Changing a minibinder against a pyocin S6 family toxin immunity protein

The target is a pyocin S6 family toxin immunity protein from the Pseudomonas syringae group.

Target sequence: MAERHRNTVEVIFLSISGFYSDSWDDSLQYEGDITQELEPGVLAAMGWASMQHVPPDEHILTADQVKAVMKILGDPVRNDLVYYIGASVKRIPLPS

Starting binder: NESYIAYERFLRLLTLVREAIIIVENKNVTEEELQEAIREFKEAFAEIAPDMGGQTVREARAQLQHFINKLEKAWRAKNQ

All structures and binding effects described here are computed predictions, and none has been measured.

The first mutant changes Q to V at position 55 and R to D at position 61, in the binder's third helix. In predicted binding, it is a large step backward from its parent, the starting design. Q55 only grazes target E31, but R61 forms a salt bridge with target E58 and a hydrogen bond to the backbone of target A87. The mutant has no reliable pose; plausibly, aspartate turns attraction into repulsion.

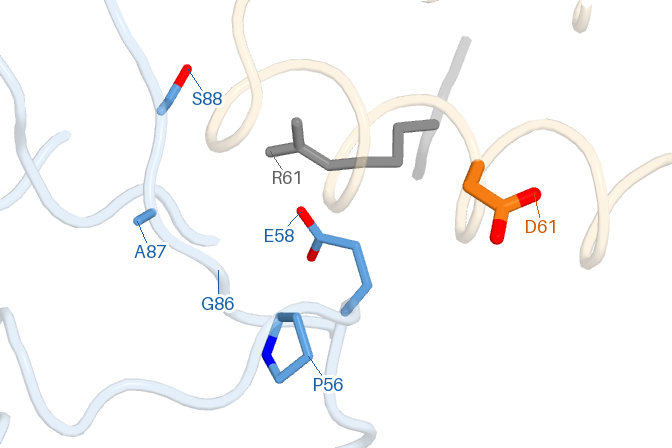
R to D at position 61, with the old side chain gray, the new one orange, and target residues including E58 and A87 blue. The close-ups each come from a single predicted structure, whose polar contacts are dashed; the text counts only contacts that most of the models share.

The sequence containing Q to L at position 55 and R to K at position 61 is predicted to bind about as tightly as the parent, which stays. L55 makes no lasting contact, while K61 lies against target D57 and E58 and hydrogen bonds to the target backbone at P56 and A87. Lysine seems a fair substitute beside these acids.

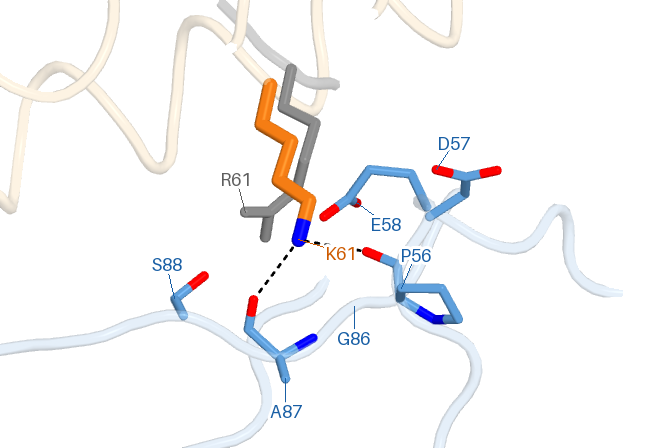
R to K at position 61, with target P56, D57, E58 and A87.

Consider R to K at position 18 and H to Y at position 66. Predicted affinity falls sharply. In the parent, R18 in the first helix pairs with target D26, while H66 rests on target F19 and Y84 and hydrogen bonds to the latter. The mutant cannot be placed with confidence, perhaps because the larger tyrosine does not fit against those rings.

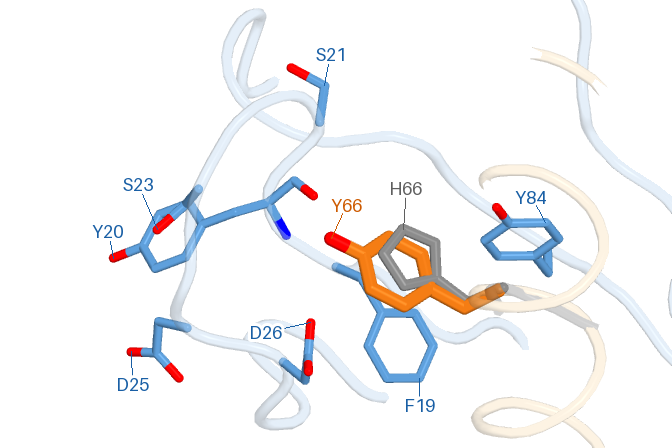
H to Y at position 66, laid onto the parent's pose, with target F19 and Y84.

Changing G to D at position 54 and Q to E at position 55 improves predicted binding, and this mutant becomes the parent. Where glycine had no steady contact, D54 touches target K90 and hydrogen bonds to the backbone of target R91. An acid suits this basic patch, which may outweigh placing E55 near the like charges of target E31 and D33.

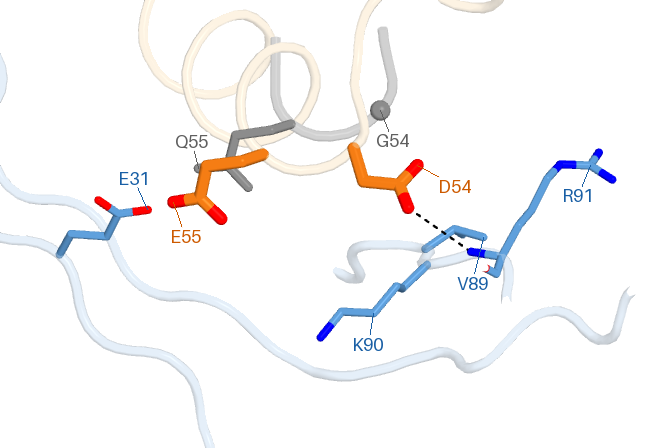
G to D at position 54 and Q to E at position 55, with target E31, K90 and R91.

The sequence containing A to Y at position 62 and F to K at position 67 is predicted to bind far more loosely. The parent's A62 sits on target F19, and its F67 on target D26. No dependable pose emerges, but a tyrosine ring may well overfill the space that holds alanine's methyl group.

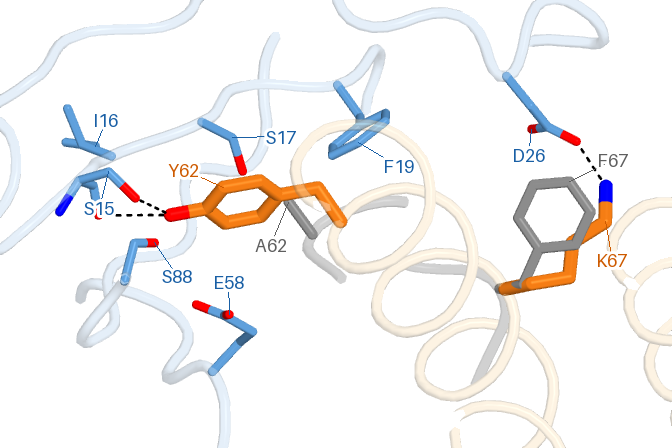
A to Y at position 62 and F to K at position 67, with target F19 and D26.

Consider Q to R at position 63 and F to N at position 67. Predicted affinity rises, and both are kept. R63 preserves glutamine's contact with target F19 and adds a salt bridge to target D26, while N67 offers that acid a hydrogen bond in place of a nonpolar ring. Both seem better partners for a carboxylate. Meanwhile, binder K70 moves from target D26 to the backbone of target S23, and binder K73 pairs with target D22.

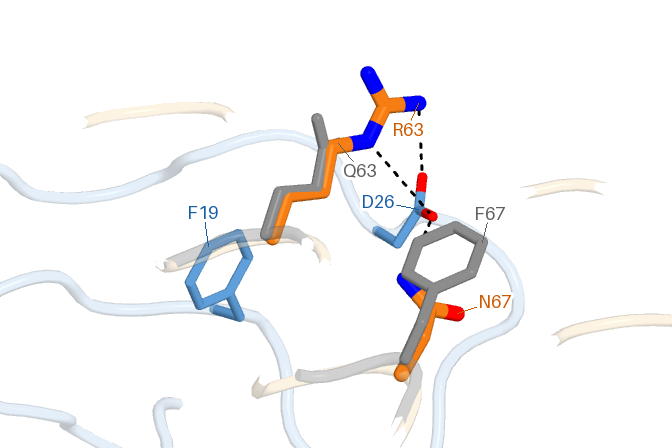
Q to R at position 63 and F to N at position 67, with target F19 and D26.

In modelled binding, R to K at position 58 with N to H at position 69 is an improvement, giving a new parent. Like arginine, K58 lies across target F13, S15 and S88 and forms salt bridges with target E31 and D33. H69 loses asparagine's hydrogen bond to target Y84 but still touches that ring and also reaches target I60. The broader packing may help, though neither change is tested alone. Binder K73 loses its salt bridge.

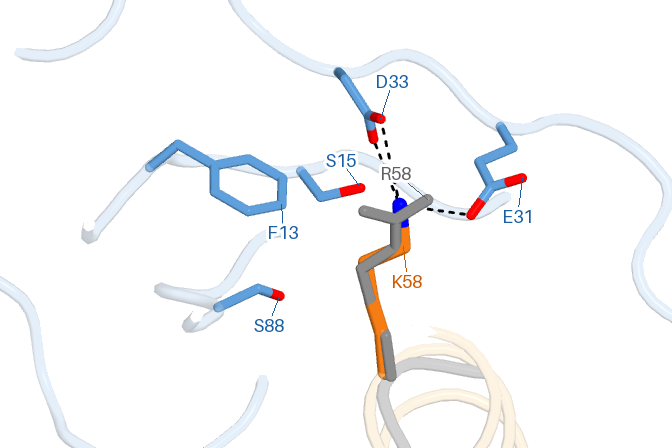
R to K at position 58, with target F13, E31 and D33.

The mutant with E to N at position 59 and Q to E at position 65 is expected to bind more loosely. N59 only brushes target L28, on which glutamate rested. E65 loses glutamine's contact with target Y84 and brings a negative charge near target D57, a likely source of repulsion.

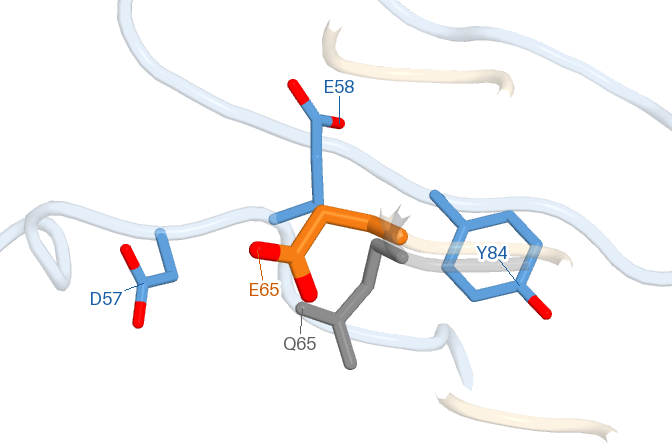
Q to E at position 65, with target D57, E58 and Y84.

Take K to P at position 42 and K to E at position 58. Computed affinity is greatly lowered. Position 42, in the second helix, loses its salt bridge to target D57, and position 58 trades those to target E31 and D33 for a hydrogen bond to target S88. The pose shifts, and binder D54 leaves target K90 and R91. Charge reversal and proline's tendency to break helices could both contribute.

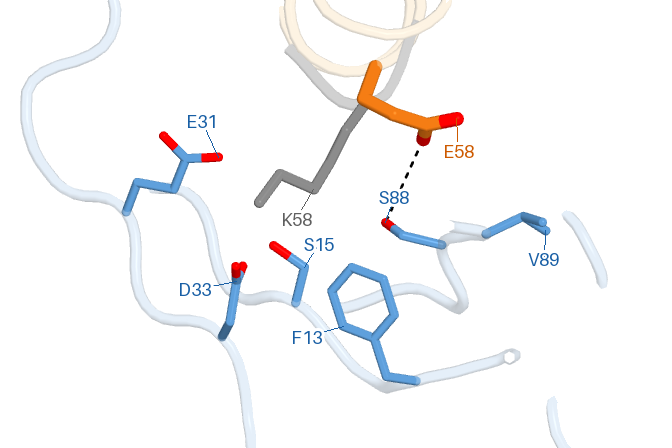
K to E at position 58, with target E31, D33 and S88.

For predicted binding, Q to M at position 65 with K to E at position 73 is neither a gain nor a loss, so the parent stays. M65 keeps contact with target E58 and exchanges target Y84 for D57. K73 only skimmed target S21, so probably had little to lose. Binder R18 and I21 gain contacts with target W24, without net benefit.

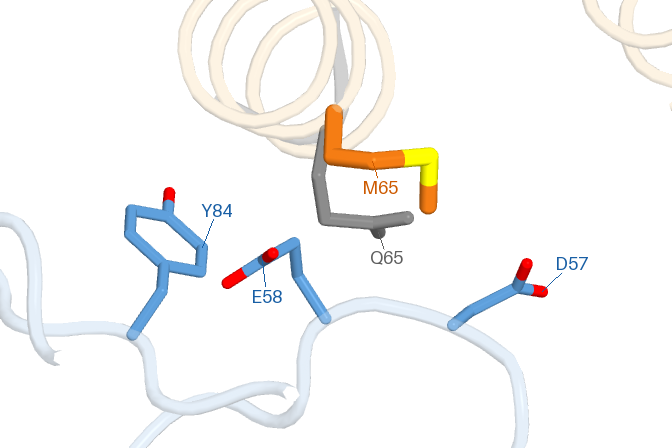
Q to M at position 65, with target D57, E58 and Y84.

The sequence containing D to Q at position 54 and R to N at position 61 binds with about the same predicted tightness and is not kept. Q54 gives up the salt bridge that D54 now makes with target R91, but hydrogen bonds to the target backbone at V89 and R91, which may compensate. N61 scarcely reaches target E58, though in this parent R61 merely leans on it.

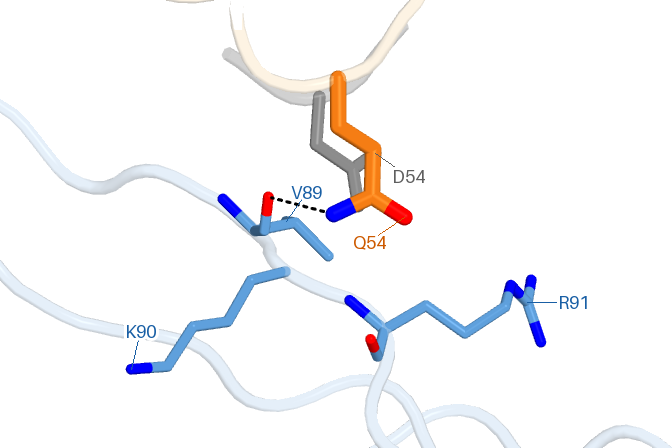
D to Q at position 54, with target V89, K90 and R91.

Consider R to K at position 18 and E to Q at position 59. Predicted affinity is raised, and both carry forward. K18 retains the salt bridge to target D26, suggesting that tyrosine at 66 was the problem when the two appeared together. Q59 stays on target L28 and gains a hydrogen bond to target E31, probably because an amide can donate one where a carboxylate cannot.

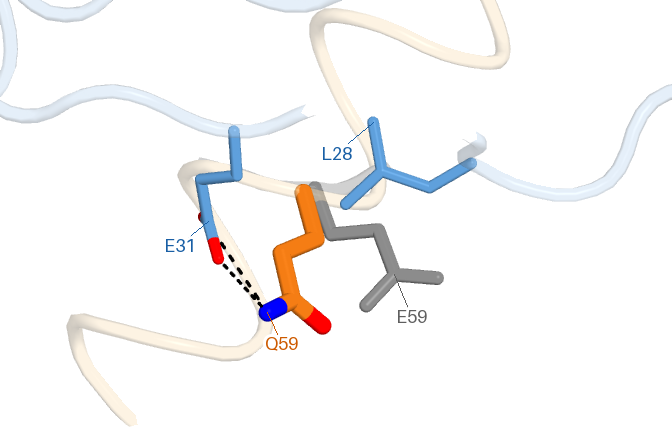
E to Q at position 59, with target L28 and E31.

Changing Q to N at position 59 and R to I at position 63 is a large step backward in predicted binding. Position 59 lets go of target L28 and E31, position 63 lets go of target F19 and D26, and the pose shifts. Asparagine may be too short, and isoleucine cannot replace a salt bridge.

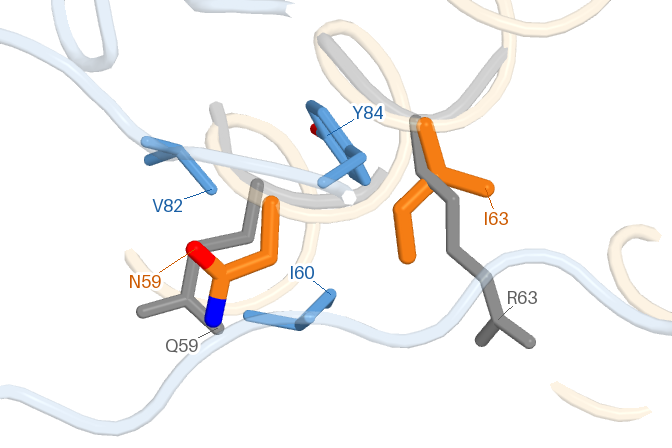
Q to N at position 59 and R to I at position 63, with the parent laid onto the new pose and target I60, V82 and Y84 drawn.

The mutant with I to L at position 23 and Q to E at position 59 is predicted to bind much more loosely. Neither residue at binder position 23 steadily touches the target. E59 still rests on target L28 but loses the hydrogen bond to target E31. Since earlier parents carried E59, the contacts do not fully explain so large a drop.

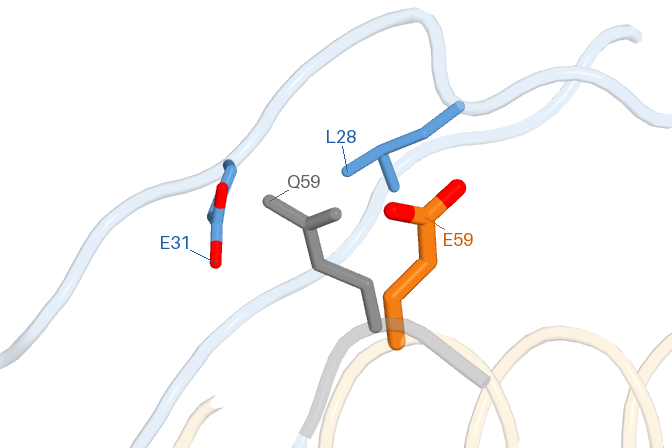
Q to E at position 59, with target L28 and E31.

Take Q to N at position 65 and K to L at position 70. Modelled affinity is essentially unchanged, and the parent stays. N65 touches target E58 but no longer target Y84, and L70 drops lysine's hydrogen bond to the backbone of target S23. Both lost contacts appear dispensable.

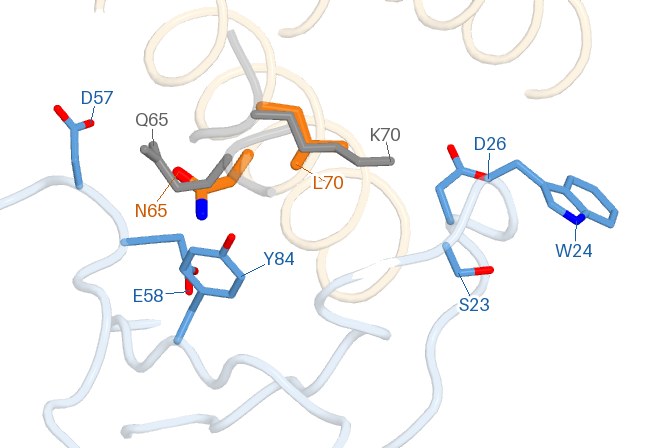
Q to N at position 65 and K to L at position 70, with target S23, E58 and Y84.

In predicted binding, K to Q at position 58 with Q to Y at position 59 is a major setback. Q58 keeps lysine's packing but replaces the salt bridges to target E31 and D33 with hydrogen bonds. Y59 touches target L28 without bonding to target E31. These acids seem to need a positive partner, although tyrosine may share the blame.

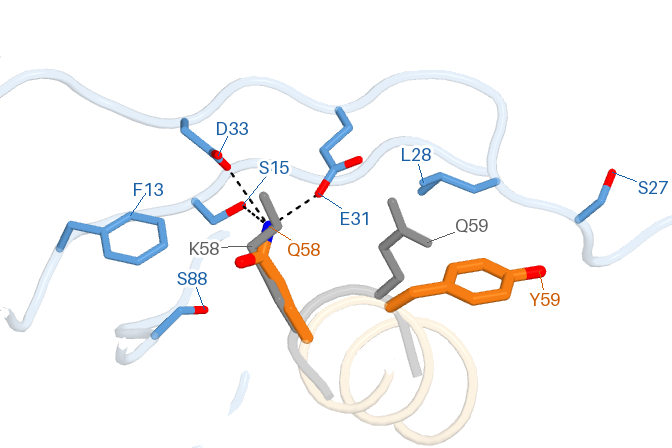
K to Q at position 58 and Q to Y at position 59, with target L28, E31 and D33.

The sequence containing R to K at position 61, Q to G at position 65 and A to K at position 77 is predicted to bind more tightly and becomes the parent. K61 keeps arginine's links to target E58 and A87 and adds a hydrogen bond to the backbone of target P56. G65 largely withdraws from target E58 and Y84, and position 77 makes no steady contact before or after. Since K61 brought no gain alongside L55, the source of the improvement is unclear.

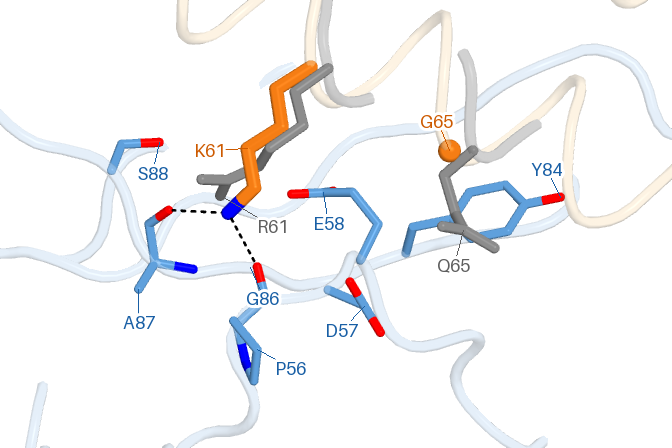
R to K at position 61 and Q to G at position 65, with target P56, E58, Y84 and A87.

This mutant is the best design overall, with a confidently modelled interface and far better predicted binding than the start.

Final binder: NESYIAYERFLRLLTLVKEAIIIVENKNVTEEELQEAIREFKEAFAEIAPDMGDETVKQAKARLGHNIHKLEKAWRKKNQ

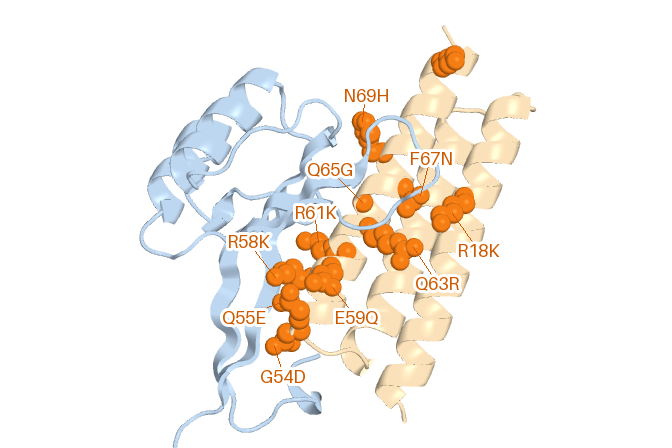
The final complex, with the target pale blue, the binder pale orange, and side chains that differ from the start as orange spheres.

The predictions favor a binder whose third helix meets the target's acids with positive charges and hydrogen bond donors: K58 and Q59 at the target's E31 and D33 patch, K61 beside target E58, and R63 and N67 at target D26. From the other helices, K18 and K42 pair with target D26 and D57. Aspartate, or apparently glutamine, at position 54 suits the target's K90 and R91 loop, while a small A62 and histidines at 66 and 69 cover target F19, Y84 and I60. Binder positions 65, 70 and 73 appear more tolerant.

Because changes came in groups, what to avoid is an inference. The predictions disfavor acids at binder positions 58, 59, 61 and 65, loss of the positive charge at 58 or 63, asparagine at 59, tyrosine at 59, 62 or 66, and proline at 42.